The target is an agglutinin C-terminal domain-containing protein from a Poribacteria bacterium, possibly a single domain of the full protein.

Target sequence: MPKVKYWDVWRSVRDTKQQFSNRQVQDALKASGLSKLQGLPLDNTYWGVSLETWQLILAYNGTDKKRYVKDTFDCDNFAILFAGSVADKFSINGAGIVIDYSGGHAYSALLVATENGLAFATIEPQNDQFVIKMDGMYDAEFGFIMLA

The starting design is a 93-residue helical minibinder: SEDDREEIVDQFDDAAEEAAEEFDDIEGELSKEDEKQFYDVMDEYSDAMDFIDDEDVDEDELEELLKKLLKAINKVKNERLRRIFMRIFRRLQ

This is the structural model for those sequences.
Amino acid sequence: MPKVKYWDVWRSVRDTKQQFSNRQVQDALKASGLSKLQGLPLDNTYWGVSLETWQLILAYNGTDKKRYVKDTFDCDNFAILFAGSVADKFSINGAGIVIDYSGGHAYSALLVATENGLAFATIEPQNDQFVIKMDGMYDAEFGFIMLA
Amino acid sequence: SEDDREEIVDQFDDAAEEAAEEFDDIEGELSKEDEKQFYDVMDEYSDAMDFIDDEDVDEDELEELLKKLLKAINKVKNERLRRIFMRIFRRLQ
Repeated sequence: MPKVKYWDVWRSVRDTKQQFSNRQVQDALKASGLSKLQGLPLDNTYWGVSLETWQLILAYNGTDKKRYVKDTFDCDNFAILFAGSVADKFSINGAGIVIDYSGGHAYSALLVATENGLAFATIEPQNDQFVIKMDGMYDAEFGFIMLA
Repeated sequence: SEDDREEIVDQFDDAAEEAAEEFDDIEGELSKEDEKQFYDVMDEYSDAMDFIDDEDVDEDELEELLKKLLKAINKVKNERLRRIFMRIFRRLQ
């Protein structure tokens, strides 16, 4: 099977992206497992994509990570790099950064466009895996979320 | 060779990112027909890259594929789109 190409992802982003207002993002945040975090969305409008498109973005980003540097990234560096990469490569601002002080960790929050509206998903950017249970390092009891 | 085919696909990846950026800059000036043509020709490029990446393609088959792409590019009426597609084509040479 061919590897995931830039065009595959870009095409999927264009096909599934949806625009959400600042208010919709705030409402979705309050309804999520990230509701206790501080931070307000900075922009008037945000772009989310479908879960399938996020999976393509993550798959594409994973192949790009084979470009090495043997250096030390900690968790906040990975979250920042991922958010910047998505904005740079696909022109969407739907990848946010979570600083989870109570969990002692940083990770990514994704704006997911679903058939029922906007939802948040949480991923660990170091291994591109979705976080299902919001506890431990991902308890999100106290911290900040940055949505640019 | 397989290394050469991988390089072609990698070059397309870089070129597609550049083409997408240029398309975003001019999209508001394009007709709906021109926008559709951008997607259609880029999809043809992507399908060709999938074929090259997934098949045991010899140099004659690759040359024939590139000739078909060039023919499709020459049918493009919008000059800015044609320049985008020709830039990609030259990088795959």

The site centers on a target helix bearing aromatic Y6, W7 and W10 and basic R11 and R14. A loop contributes P2, K3 and K5, and Y60, D88 and K89 lie nearby. The binder meets this surface with helices 1 and 2. All structures and binding effects here, however plausible, are computed rather than measured. Each mutant is compared with the parent sequence, the best design up to that point.

The first mutant, F38W, enlarges a helix 2 phenylalanine that rests against target W7 and W10. As a result of F38W, predicted affinity decreases. The tryptophan finds no lasting contact, the binder shifts, and its A20 and F23 leave target W10. The larger ring probably does not fit.

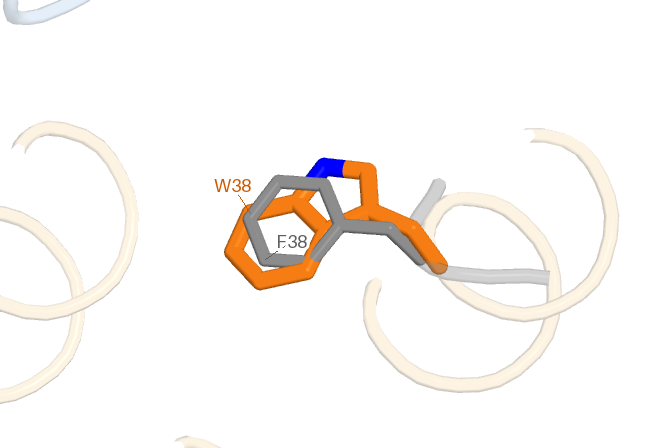
F38W, with the old binder laid onto the new pose and no target residue near enough to draw; close-ups show old side chains in gray, new ones in orange and target residues in blue. These views use one predicted model apiece and draw its polar contacts as dashes; only those that persist from model to model count as bonds in the text.

E21K reverses the charge of a helix 1 glutamate that has no regular partner on the target. The computed outcome is a more stable complex. The lysine forms a salt bridge with target D88, so a positive charge seems to suit this acidic spot. E21K enters the parent sequence.

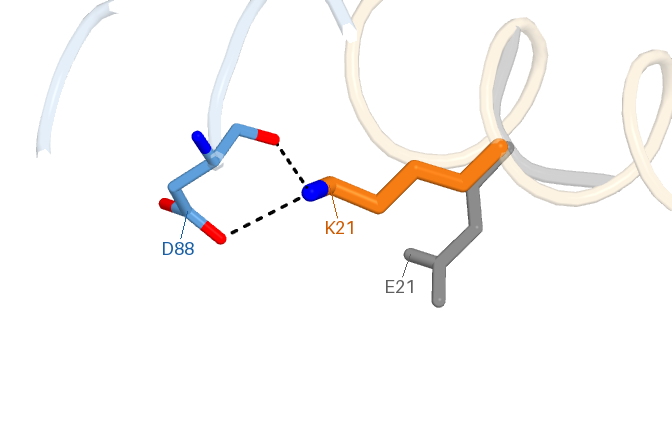
E21K beside target D88.

M42F puts a ring in place of a helix 2 methionine lying against target W7. According to the structural model, M42F decreases binding. The phenylalanine still touches W7, and binder Y39 gains a hydrogen bond to target R14, so the contacts do not explain the loss.

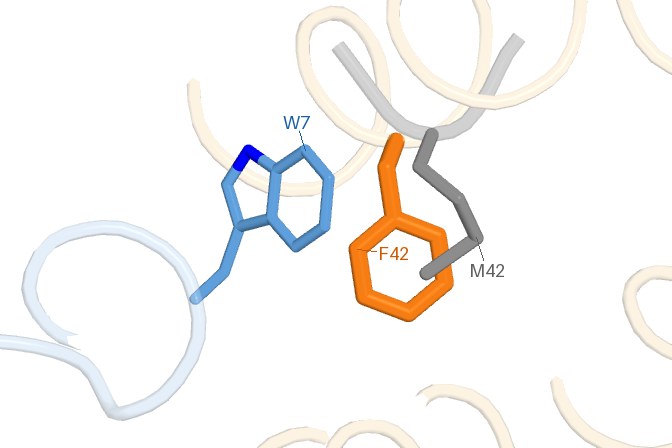
M42F beside target W7.

A20M lengthens a helix 1 alanine that sits against target Y6 and W10. Carrying A20M, the binder is expected to attach less firmly. The methionine also reaches target W7, but binder F23 loses target W10 and binder D13 loses its hydrogen bond to target Y60. A long side chain here may push its neighbors out of place.

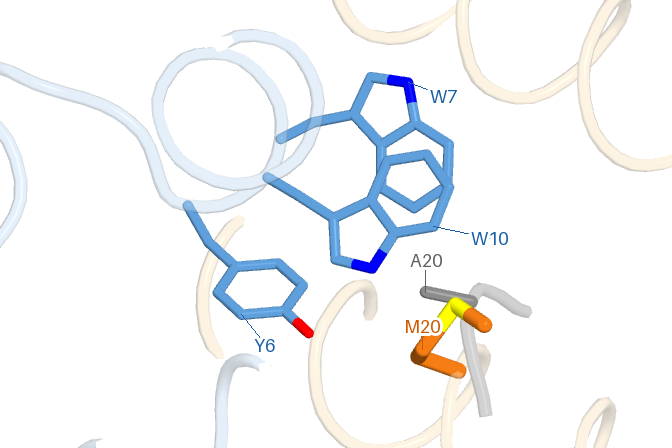
A20M with target Y6, W7 and W10.

D50M removes a helix 2 aspartate that forms a salt bridge with target K5. Predicted affinity falls. The methionine makes no steady contact, and although binder D53 takes over the pairing with K5, that apparently does not replace an acid at position 50.

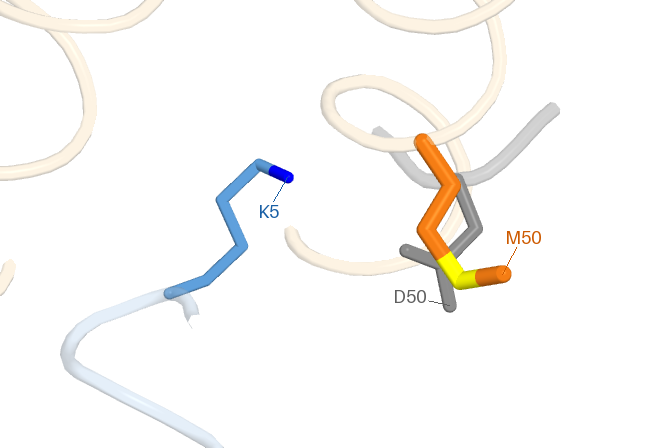
D50M beside target K5.

D24R reverses the charge of a helix 1 aspartate paired with target R14. In the model, the complex is strongly destabilized. The arginine hydrogen-bonds to the backbone of target D88 instead, and binder E27 also loses its salt bridge to R14. A positive charge beside R14 likely disrupts both pairings.

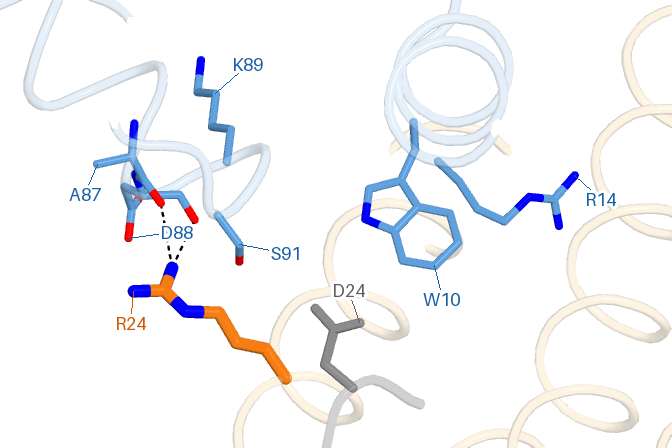
D24R with target W10, R14, D88 and their neighbors.

F38V and M42I put branched side chains on helix 2, where the phenylalanine touches target W7 and W10 and the methionine touches W7. According to the model, the pair decreases binding. I42 reaches both tryptophans, but V38 settles against neither. The lost ring is a plausible cause, though the substitutions cannot be judged separately.

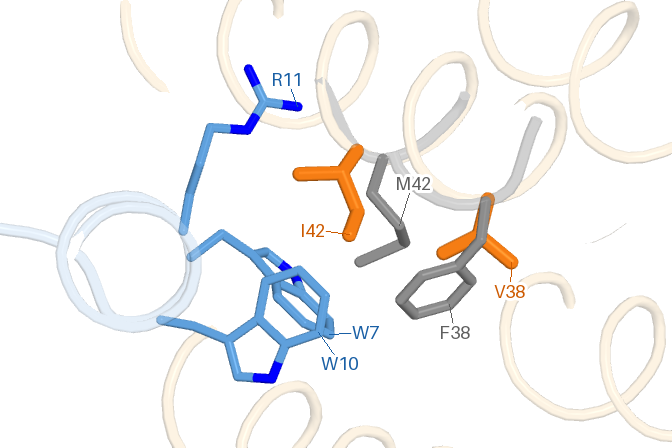
M42I and F38V with target W7, W10 and R11.

The next mutant combines E17K, F23Y, E27K and Y39F. In the parent sequence, E17 touches target Y6 and pairs with K89, close to the like charge of D88. Binder F23 rests on target W10, E27 pairs with target R14, and Y39 lies across target W7, W10 and R11. This binder is expected to attach far less firmly. Both new rings keep their tryptophan contacts, and K17 hydrogen-bonds to target Y60, but the original salt bridges at 17 and 27 vanish, as does that of binder D24. Placing lysines near basic target residues is the likeliest problem.

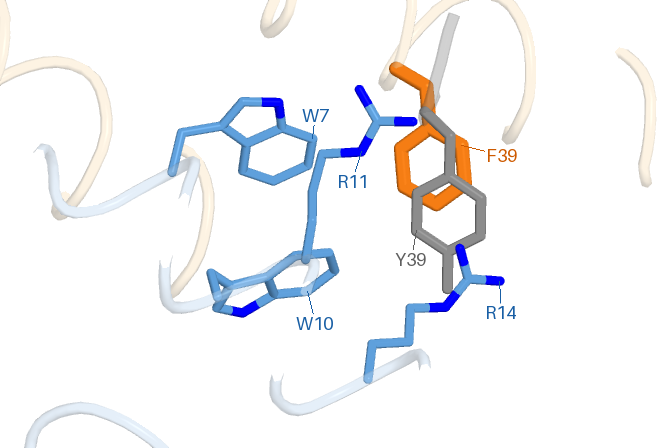
Y39F with target W7, W10, R11 and R14.

D13I and E27Q remove acids from helix 1. D13 touches target Y6 and hydrogen-bonds to its backbone and to Y60, while E27 pairs with target R14. As a result of these substitutions, predicted affinity drops sharply. The model cannot place the binder reliably, so there are no new contacts to read. Isoleucine cannot make the side-chain hydrogen bonds, and glutamine cannot form a salt bridge; either may matter.

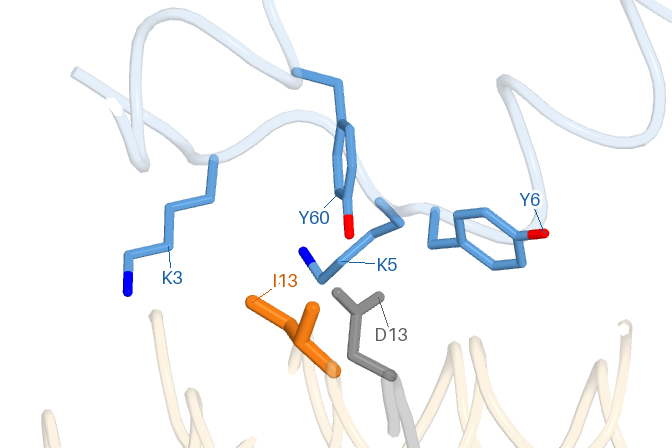
D13I with target K3, K5, Y6 and Y60.

A16G, F38Y, Y39N and M42F come together. Binder A16 only grazes target Y6, whereas F38, Y39 and M42 cover target W7, with the two rings also touching W10. The computed outcome is a much less stable complex. No trustworthy binding arrangement emerges. Reshaping so much of the tryptophan-facing surface could be responsible, as could glycine's tendency to loosen a helix.

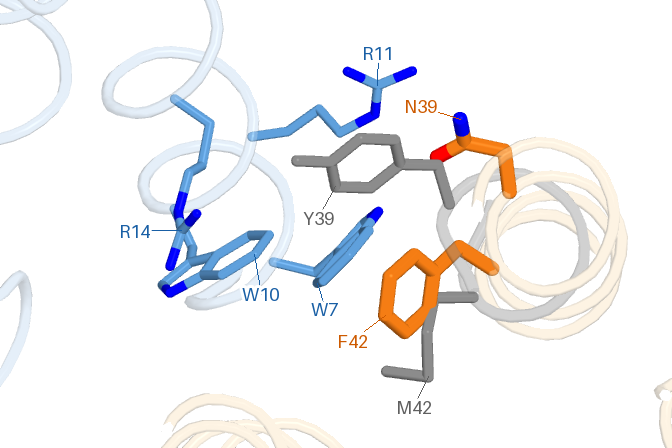
Y39N and M42F, laid onto the parent sequence's pose, with target W7, W10, R11 and R14.

F38I swaps the ring against target W7 and W10 for a branched aliphatic side chain. According to the model, F38I decreases binding. Isoleucine reaches only W7, while binder F23 loses target W10 and binder D43 loses its hydrogen bond to W7. With tryptophan also disfavored, the position seems to select for phenylalanine's size and shape.

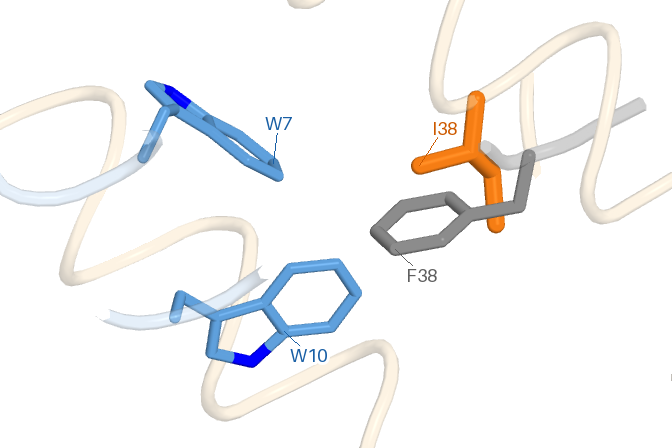
F38I with target W7 and W10.

A16E extends the helix 1 alanine that brushes target Y6. Carrying A16E, the binder is expected to attach about as firmly as before. The glutamate lies against target Y6 and W7 and hydrogen-bonds to the W7 backbone, but binder F38 loses target W10 and Y39 loses target R11. Gains and losses may cancel, and the parent sequence keeps its alanine.

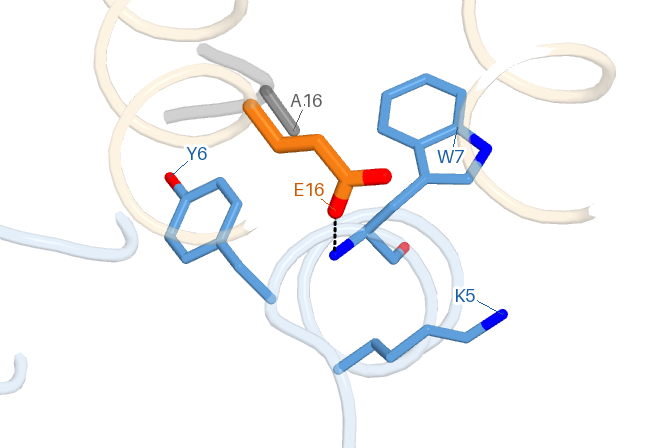
A16E with target K5, Y6 and W7.

A16I, E17F, K21Y and S46V make the interface more hydrophobic. Binder A16 and E17 adjoin target Y6, E17 and K21 pair with target K89 and D88 respectively, and S46 touches target W7. Predicted affinity decreases greatly. I16 and V46 touch W7, and F17 lies against Y6 and K89, but Y21 finds no partner. Binder D13 also loses Y6, and binder D10 its salt bridge to target K3. The added packing seems not to repay these losses, though no one substitution can be blamed.

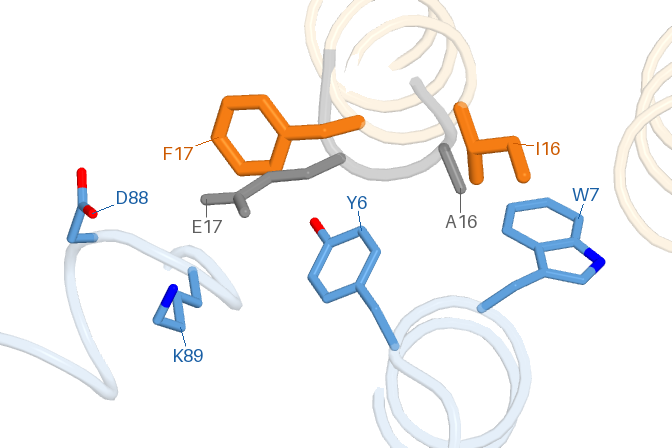
E17F and A16I with target Y6, W7, D88 and K89.

E27D shortens a helix 1 acid paired with target R14. In the model, the stability of the complex is essentially unchanged. The aspartate keeps the salt bridge, and binder E35 replaces D24 as another partner for R14. Charge appears to matter more than length here, and the parent sequence retains E27.

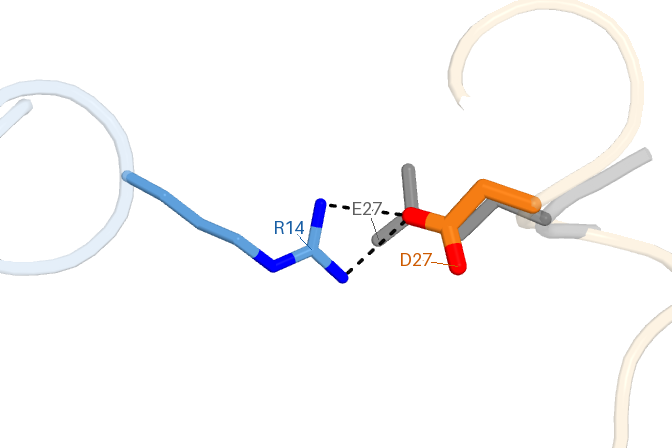
E27D beside target R14.

D24E and S46N lengthen the aspartate paired with target R14 and the serine touching target W7. According to the model, the pair increases binding. E24 trades R14 for packing and a hydrogen bond with target W10, while N46 keeps W7 and adds a hydrogen bond to target D8. Binder K21 loses its salt bridge to target D88, though it bonds to that residue's backbone. The extra reach of either new side chain may account for the gain, and both join the parent sequence.

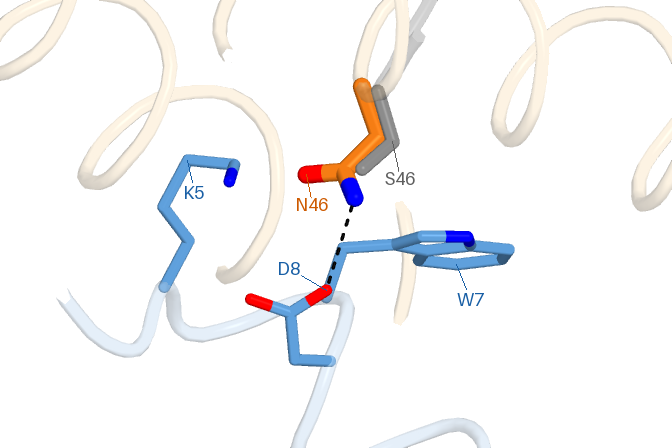
S46N with target K5, W7 and D8.

D13N, E17R, E27N and Y39D alter residues along the interface. Binder D13 hydrogen-bonds to target Y6 and Y60, E17 and E27 pair with target K89 and R14, and Y39 covers target W7, W10 and R11 while bonding to R14. With these substitutions, the binder is expected to attach much less firmly. N13 has no stable contact, R17 lies against Y6 and the like-charged K89, and N27 hardly reaches R14. D39 forms salt bridges with R11 and R14 but abandons the tryptophans. New charge pairs apparently cannot offset the combined losses.

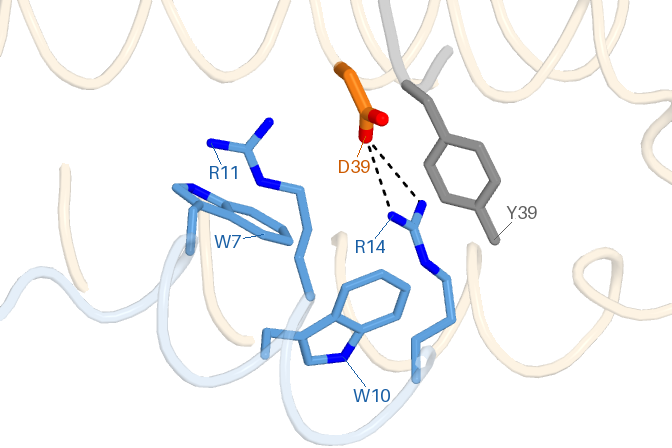
Y39D with target W7, W10, R11 and R14.

D13N and D43T neutralize the aspartate bonded to target Y6 and Y60 and the one that hydrogen-bonds to target W7 and pairs with R11. As a result, predicted affinity decreases. N13 bonds to the backbone of target V4 and Y6 but not to Y60, and T43 only skims W7. Losing either acid's polar contacts could explain the decline.

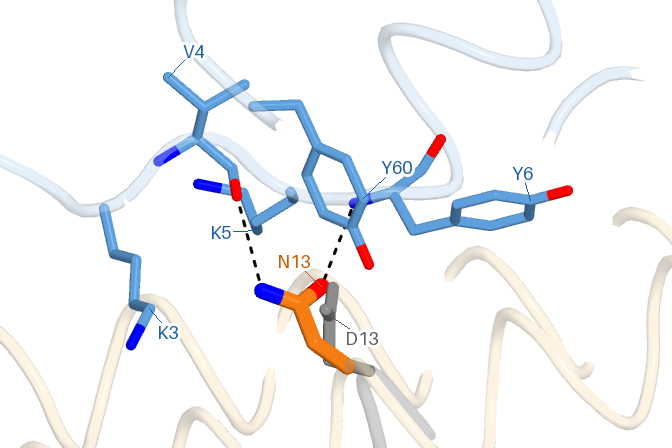
D13N with target K3, V4, K5, Y6 and Y60.

Another mutant carries E17F, A20V, Y45H and L66K. Binder E17 touches target Y6 and pairs with K89 near the acidic D88, and A20 touches target Y6 and W10. Binder Y45 on helix 2 and L66 on helix 3 make no consistent target contact. The computed outcome is a more stable complex. F17 rests against Y6 and K89, removing an acid from beside D88, and V20 adds target W7, although binder F38 loses W10. H45 and K66 stay off the interface. Valine may fill space without the crowding suspected for methionine, but no substitution is isolated, and E17F also appeared in a mutant predicted to bind far worse. All four are carried forward.

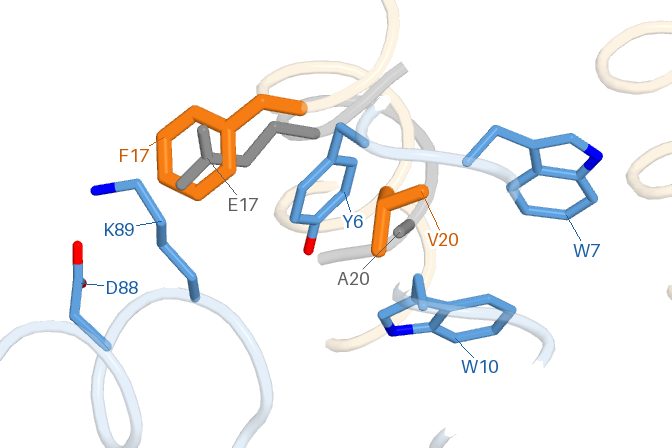
E17F and A20V with target Y6, W7, W10, D88 and K89.

The best design overall therefore carries E17F, A20V, E21K, D24E, Y45H, S46N and L66K. It is predicted to bind far better than the starting design, with a confidently modelled interface.

Final sequence: SEDDREEIVDQFDDAAFEAVKEFEDIEGELSKEDEKQFYDVMDEHNDAMDFIDDEDVDEDELEELKKKLLKAINKVKNERLRRIFMRIFRRLQ

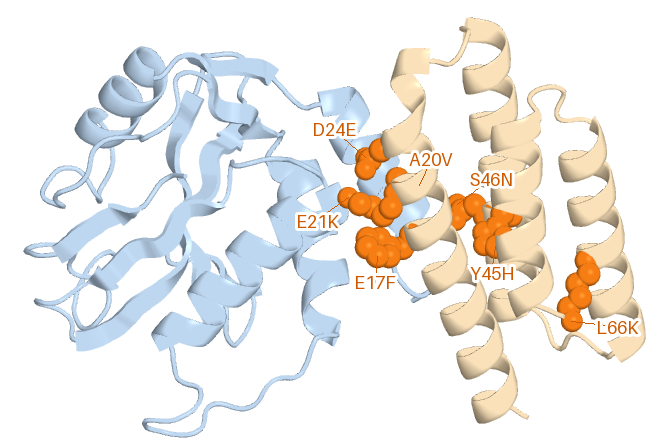
The final complex, with the target in pale blue, the binder in pale orange and side chains that differ from the start as orange spheres.

The predictions favor a closely fitted nonpolar surface over target Y6, W7 and W10. On the binder, that means phenylalanine at 38, methionine at 42, the rings of F23 and Y39, and a compact residue such as valine at 20. Phenylalanine at 17 fits the best design, although its own contribution is uncertain.

Around this core, the predictions favor polar side chains matched to their partners: binder D13 for the target Y6 backbone and Y60, D43 for target W7 and R11, D50 for target K5, and either acid at 27 for target R14. Lysine at 21 suits target D88, the only predicted gain traced to a single substitution. Binder E24 and N46, favored as a pair, reach target W10 and D8.

The predictions disfavor positive charge near target R14, bulkier residues such as methionine at 20 or phenylalanine at 42, tryptophan or branched side chains at 38, and combinations that strip away the anchoring acids. Added contacts appear to help only when the surrounding fit largely survives.